Mutating a nanobody against the response regulator NasT

The target was the response regulator NasT from Alphaproteobacteria.

Target sequence: MALRILVAEHDHVTACDLCDTVAEAGYEVEGPHDGITTTIEACQSLRPDLVILDIALSDGMGHELAQRLLDDNVPVILHSERDAVPDVAARFPRATTLAKPCPPADLLGAVSRVLMPA

Starting nanobody, numbered sequentially rather than by an antibody scheme: QVQLVESGGGLVQPGGSLRLSCAASGRGGPLSSFSLLAWFRQAPGQGLEAVATISTRLGRTYYADSVKGRFTISRDNSKNTLYLQMNSLRAEDTAVYYCAAKGSSYGGLDYWGQGTLVTVSS

Structure prediction before any mutation:
């Protein structure tokens, strides 16, 4: 019964890398999704245990989606450009924010902490 | 440092097929040592477009919507070569095609070939 992680990322190469990283660690992967619409549809079809979300998606900015997920108590890791991290983290204090590029160990550490609170 | 060299480009008629190859050489190790391998293309006056990507560890493949069903990315580890099989070619597929490889587990694509031109014209 693997935990299910949804990946929403507009950059094709980054998306593949994120999916591979979490899949290699043994998580089930939903995605990748490059837009808000497909991400919402996937969440409604089967609720993920965690969403890794790029704020900049192909059909708009993911700020509203991030807020909706957090309001629904879905854990969120925000994957953001380094220069934007302070503003994104301040806006979404209930989410974990990671800077691009993110080493696999840092990503998996964040995933583990979010999914398995002490 | 790895050197990536594309080959197989040329002039082809609409509806035709072409197979691009990307050979790795130099001191950077085999293509299997990179986490991601990809084909990009750049048409005249356009930006780079991701065409196809293959994850080397899990074998996952990803395609741009514009090429799904027509293009196939693959690799042959014994020949240290990445391939792009292009079928049902169209005029809009005319571009310089680049192979690329991800060397770092957390960075973007670090290694790029110099490109091979594909022209689709009657």

Every structure and binding effect described here was predicted by computation, not measured.

The first variant changed the nanobody's Ser35 to Asn in CDR1, Leu58 to Lys in CDR2 and Ser105 to Leu in CDR3. Leu58 had rested against Asp20, Ala23 and Glu24 on a target helix, Ser35 had grazed target Asp20, and Ser105 had no regular partner. Predicted affinity went down. No reliable pose emerged to show which mutation was responsible, and the starting design remained the running best.

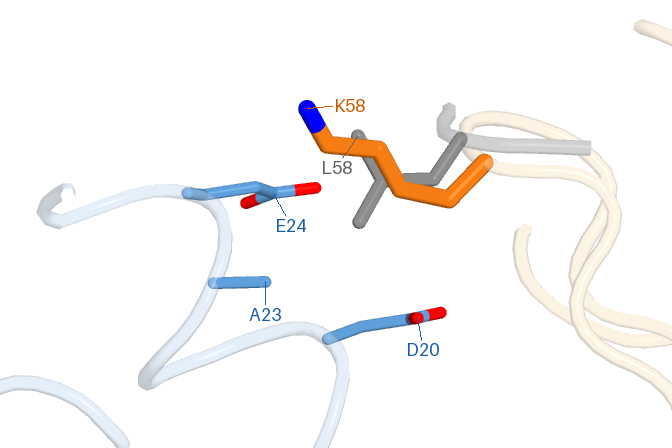
Leu58 to Lys beside target Asp20, Ala23 and Glu24, with the old side chain gray, the new one orange and target residues blue. These views use one predicted model apiece and draw its polar contacts as dashes; a bond that most other predictions lack is treated as absent in the text.

Next came Ser35 to Asp, Tyr62 to Arg and Tyr106 to Phe. Ser35 had been near target Asp20, Tyr62 in CDR2 had covered target His12, Cys16 and Pro32, and Tyr106 in CDR3 had lain along target Pro101 through Pro104. The short version: likely worse binding, by prediction. The geometry was uncertain, but an acid near target Asp20 and the loss of the ring at binder position 62 were both plausible costs.

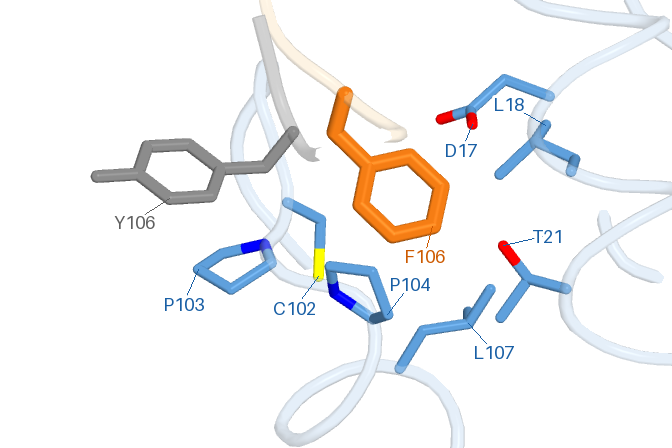
Tyr106 to Phe, overlaid on the earlier pose, near target Asp17, Thr21, Cys102, Pro103 and Pro104.

Thr56 to Gly altered a CDR2 residue that had no consistent contact with NasT. Grafting it onto the running best loosened the modelled grip on the target. The contacts did not explain this, although glycine allows more backbone freedom and may have left this version of the loop less organized.

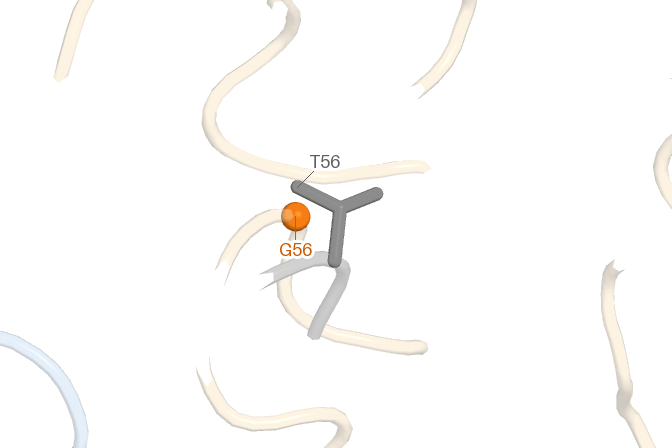
Thr56 to Gly, with no target residue near enough to draw.

Tyr62 to Ala cut the ring that had covered target His12, Cys16 and Pro32 back to a methyl group. When it was introduced, the predicted complex was weaker, with no dependable pose. This single mutation suggested that the tyrosine mattered in its own right, probably because alanine could not span the gap between the target helix and the neighbouring loop.

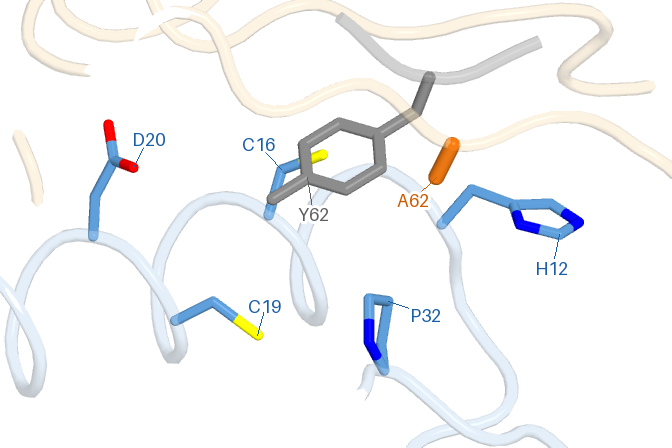
Tyr62 to Ala with target His12, Cys16, Cys19, Asp20 and Pro32.

Tyr106 to Pro replaced the CDR3 ring that had lain on target Pro101, Cys102, Pro103 and Pro104. From what the model said, it likely had little effect on binding, and it was not kept. The proline made no lasting contact, and several contacts elsewhere dropped out. However, binder Thr53 and Tyr62 gained hydrogen bonds to target His12 and Asp20 respectively, and binder Arg60 settled on target Ala23, so CDR2 may have compensated.

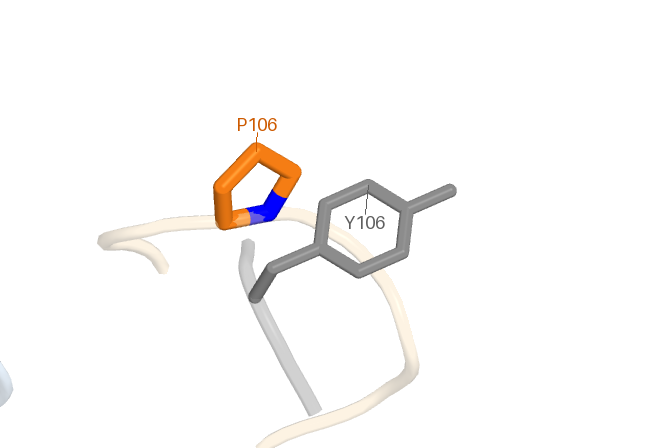
Tyr106 to Pro, with the old binder overlaid on the new pose and no target residue in drawing range.

Arg60 to Phe in CDR2 was paired with Ser105 to Leu. The arginine had only brushed target Asp20 and Ala23, and the serine had no stable contact. The pair, when placed in the running best, shifted predicted binding unfavorably. Neither new side chain could be located with confidence, which left the cause open.

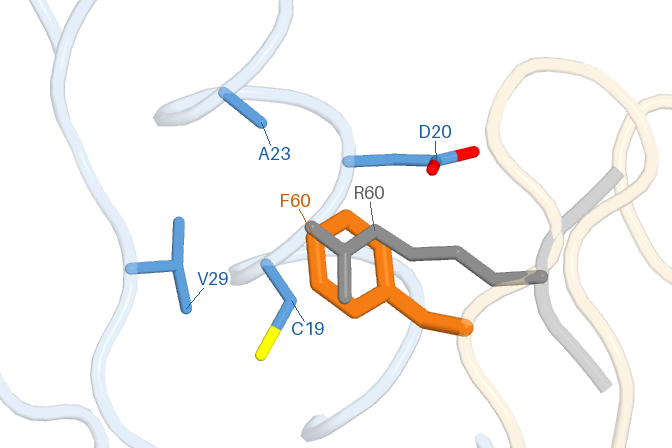
Arg60 to Phe beside target Cys19, Asp20, Ala23 and Val29.

Another variant combined Arg60 to Asn, Ser105 to Leu and Tyr106 to Met. Of the old residues, only the tyrosine had made substantial contact, on the target's proline-rich stretch. Computed affinity fell, and there was no trustworthy pose. Since proline had been tolerated at binder position 106, losing the ring seemed an incomplete explanation.

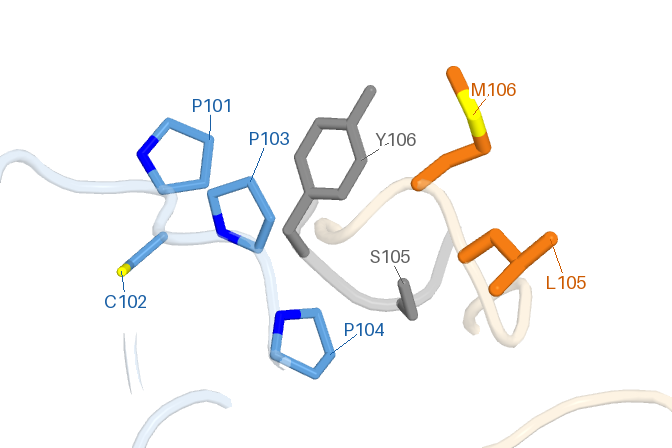
Tyr106 to Met and Ser105 to Leu, overlaid on the earlier pose, with target Pro101 through Pro104.

Leu58 to Ile moved the branch point of the side chain lying on target Asp20, Ala23 and Glu24. In short, the prediction was likely no change, so the starting design stayed the running best. Isoleucine reached only target Asp20, which suggested that the leucine's other contacts had been worth little.

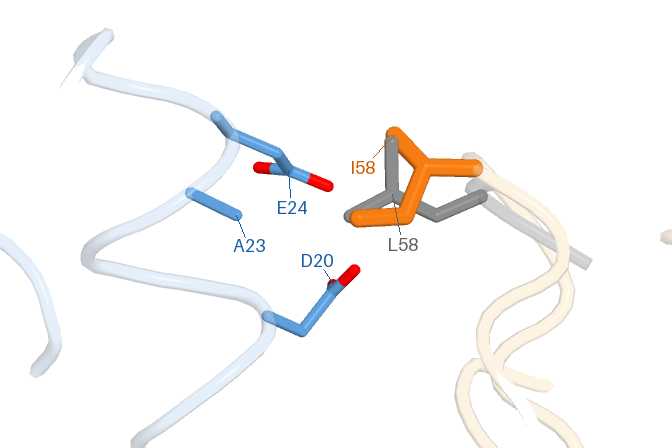
Leu58 to Ile beside target Asp20, Ala23 and Glu24.

Thr56 to Gly, Leu58 to Lys and Arg60 to Phe were then made together in CDR2. Thr56 had lacked a partner, Leu58 had lain on target Asp20, Ala23 and Glu24, and Arg60 had skimmed the first two of those. Grafting the three onto the running best improved its predicted grip, and all were carried forward.

Binder Phe60 now lay across target Cys19, Asp20, Ala23 and Val29. Lys58 kept the leucine's contacts and added a backbone hydrogen bond to target Asp20, which Gly56 just reached. Binder Thr53 gained a hydrogen bond to target His12, while some packing on target Val13 and Cys16 was lost. The ring plausibly suited a largely nonpolar patch, and the lysine its acidic surroundings. Yet each mutation had already appeared in a variant predicted to be weaker, so they may have depended on one another, and none could be credited alone.

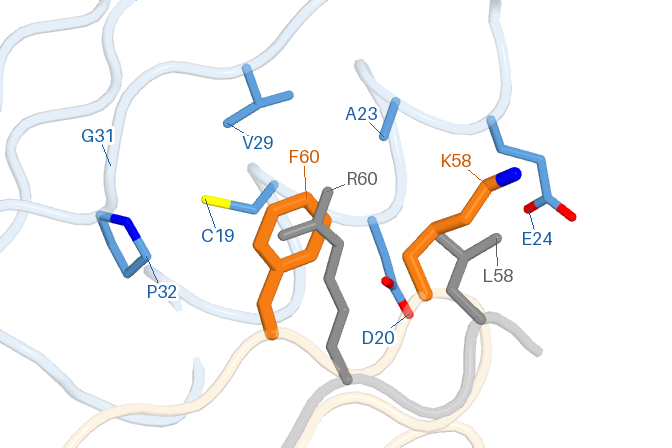
Arg60 to Phe and Leu58 to Lys with target Cys19, Asp20, Ala23, Glu24, Val29 and Pro32.

The next variant carried Leu36 to Phe, Gly59 to Glu and Lys102 to Arg, one in each CDR. Leu36 had touched target Val13, Gly59 had grazed target Asp20, and Lys102 had formed a salt bridge with target Asp17. With these introduced, the modelled complex was much weaker and had no clear pose. Arginine preserved the charge, so suspicion fell more on a glutamate near target Asp20 or crowding at target Val13, though nothing separated the three.

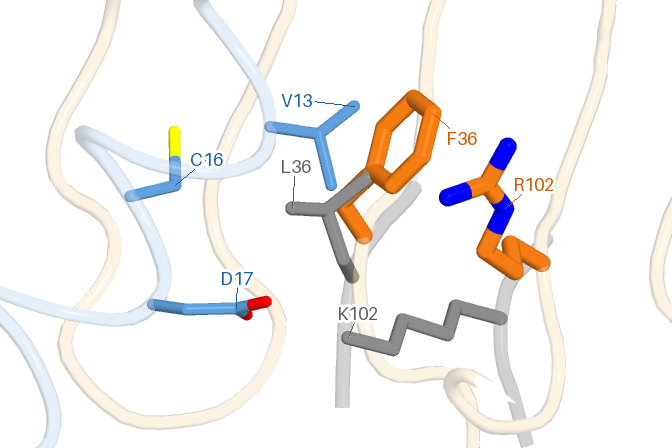
Leu36 to Phe and Lys102 to Arg with target Val13, Cys16 and Asp17.

Thr53 to Gln and Ser55 to Arg lengthened two CDR2 side chains. Both old residues had sat against target Cys16, with the threonine hydrogen bonding to target His12 and the serine to target Asp20. According to the model, the pair likely diminished binding greatly. New contacts could not be assigned. Short hydroxyl side chains probably fitted this close approach to the helix, where even a complementary charge might find no room.

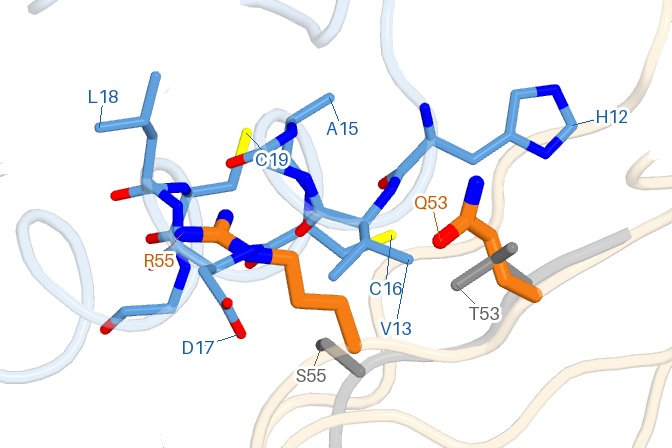
Ser55 to Arg and Thr53 to Gln, overlaid on the earlier pose, along target His12 through Asp20.

Arg57 to Ser came with Thr61 to Phe, also in CDR2. Arg57 had formed salt bridges with target Asp20 and Glu24, plus a backbone hydrogen bond to the former, while Thr61 had lightly touched target Pro32. Placed in the running best, they shifted predicted binding sharply for the worse. No convincing pose remained. Losing the charge pairing was a reasonable explanation, though the added ring could also have interfered.

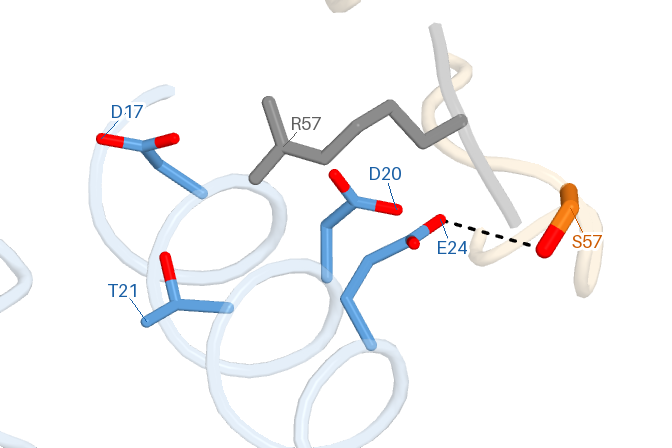
Arg57 to Ser near target Asp17, Asp20, Thr21 and Glu24.

Ser35 to Asp, Phe60 to Glu and Tyr62 to Phe followed. Ser35 had been at the edge of target Asp17 and Asp20, Phe60 had covered the patch around target Val29, and Tyr62 by now had hydrogen bonds to the backbone of target Glu9 and His10. Predicted affinity dropped steeply, without a usable pose. The variant brought two acids toward an acidic surface, removed a packing ring and deleted the tyrosine hydroxyl, any of which could have hurt.

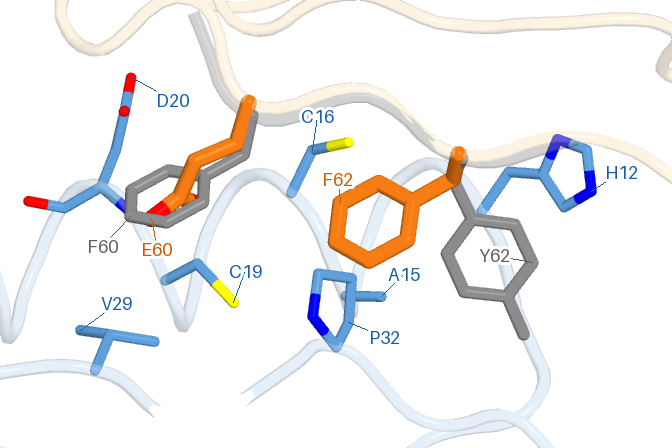
Tyr62 to Phe and Phe60 to Glu, overlaid on the earlier pose, with target His12, Cys19, Asp20, Val29 and Pro32.

Thr53 to Gln was next combined with Lys58 to Val. The threonine had contacted target His12 and Cys16, and the lysine target Asp20, Ala23 and Glu24. The short version from the model: likely much worse binding. With no settled pose, the recurrence of Gln53 pointed toward a size limit there, but the valine also removed a positive charge, and the glutamine was never tested alone.

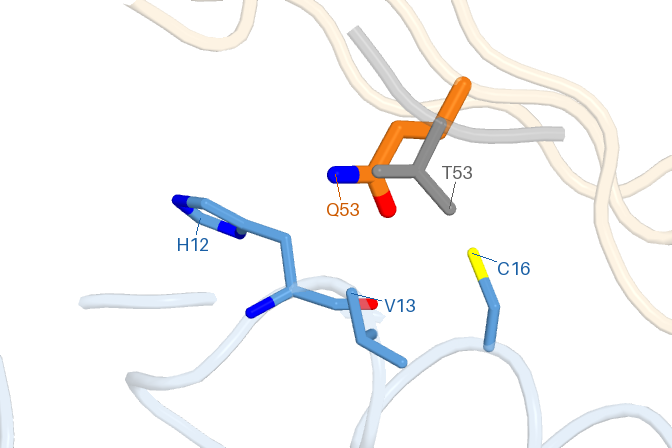
Thr53 to Gln beside target His12, Val13 and Cys16.

Leu36 to Phe, Phe60 to Arg and Tyr106 to Pro changed residues that had touched, in order, target Val13, the patch around target Val29, and target Pro101, Pro103 and Pro104. Grafting them onto the running best greatly loosened its computed grip. The new contacts were unresolved. Giving up the Phe60 packing and enlarging binder position 36 were the likelier causes, as the proline had been neutral in the starting design.

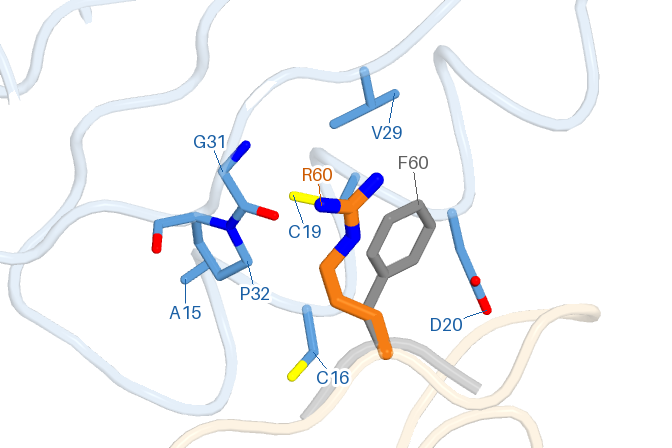
Phe60 to Arg, overlaid on the earlier pose, near target Cys19, Asp20, Val29 and Pro32.

Gly103 to Gln added a side chain at a CDR3 position with no persistent target contact. When it was introduced, the predicted complex was tighter, and this variant became the running best. The glutamine made no regular contact either, but Ala64 in the binder framework gained a backbone hydrogen bond to target His12. The benefit was presumably indirect, perhaps through a less flexible CDR3.

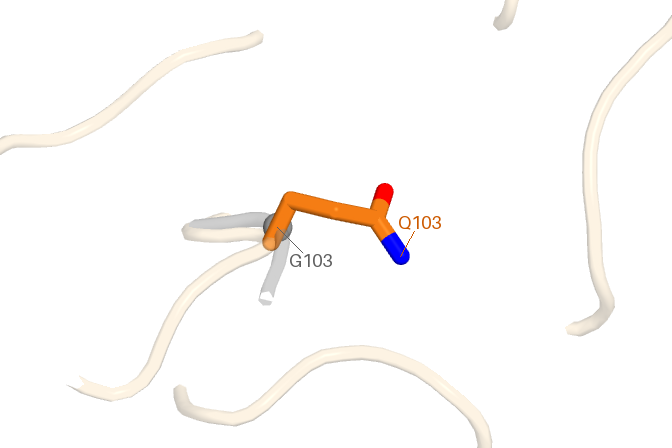
Gly103 to Gln, with no target residue close enough to show.

Leu109 to Tyr put an aromatic ring in place of a CDR3 side chain that had leaned on target Val13. From what the model said, it likely diminished binding by a large margin. No firm pose was found, but the result suggested that the space beside that valine suited leucine better than a larger, more polar group.

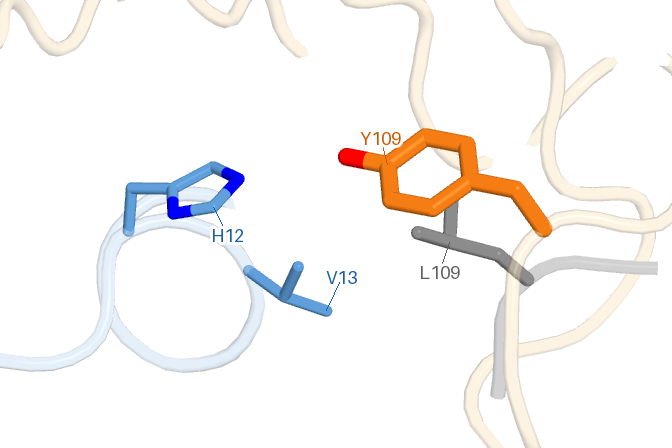
Leu109 to Tyr beside target His12 and Val13.

Ser105 to Leu was combined with Gly108 to Asp in CDR3. In this background the serine had brushed target Asp17 and Pro104, while the glycine had no regular partner. The pair, when placed in the running best, shifted predicted binding favorably and was kept.

Binder Leu105 rested against target Asp17, and binder Tyr106 gained packing and hydrogen bonds with that same residue. Binder Asp108 made no lasting contact, and Ser55 lost its packing on target Asp20. The mutations may have reseated CDR3 against the helix. Leu105 had also been in three variants predicted to be weaker, so any benefit from it probably depended on context.

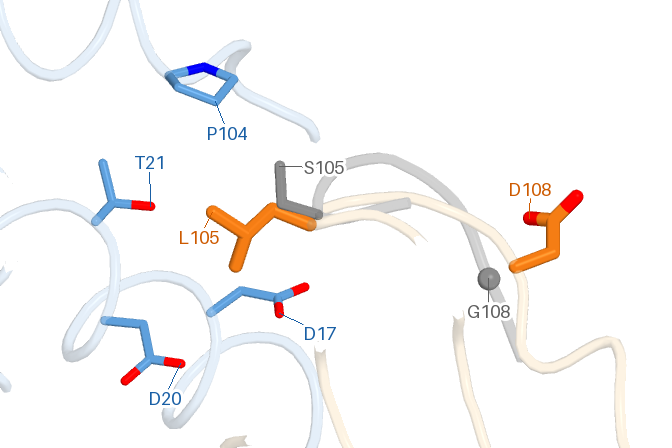
Ser105 to Leu and Gly108 to Asp with target Asp17, Asp20, Thr21 and Pro104.

That variant was the best overall, carrying Thr56 to Gly, Leu58 to Lys, Arg60 to Phe, Gly103 to Gln, Ser105 to Leu and Gly108 to Asp. It was predicted to bind far better than the start, with moderate confidence in the modelled interface.

Final sequence: QVQLVESGGGLVQPGGSLRLSCAASGRGGPLSSFSLLAWFRQAPGQGLEAVATISGRKGFTYYADSVKGRFTISRDNSKNTLYLQMNSLRAEDTAVYYCAAKQSLYGDLDYWGQGTLVTVSS

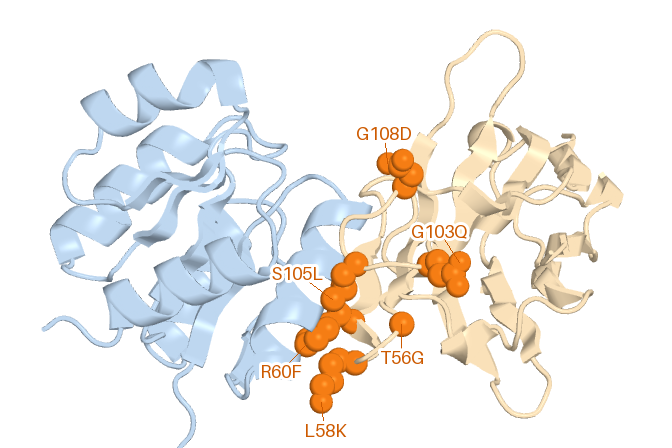
The final complex, with the target pale blue, the binder pale orange and side chains that differ from the start as orange spheres.

The predictions favored a binder that followed the NasT helix from His12 to Glu24, with CDR2 carrying much of the interface. They favored basic residues at binder positions 57, 58 and 102, facing target Asp20, Glu24 and Asp17, and short hydrogen-bonding side chains at 53 and 55. They also favored phenylalanine at binder position 60, over target Cys19, Ala23 and Val29, when Gly56 and Lys58 accompanied it, and tyrosine at 62, by target His12 and Pro32. Leucines at binder positions 36 and 109 suited target Val13, while Gln103 and the pair of Leu105 and Asp108 seemed to help by shaping CDR3.

The predictions argued directly against alanine at binder position 62 and tyrosine at 109. From combined mutations only, they also argued against new acids at binder positions 35, 59 and 60, extra bulk at 36, 53 and 55, and giving up Arg57.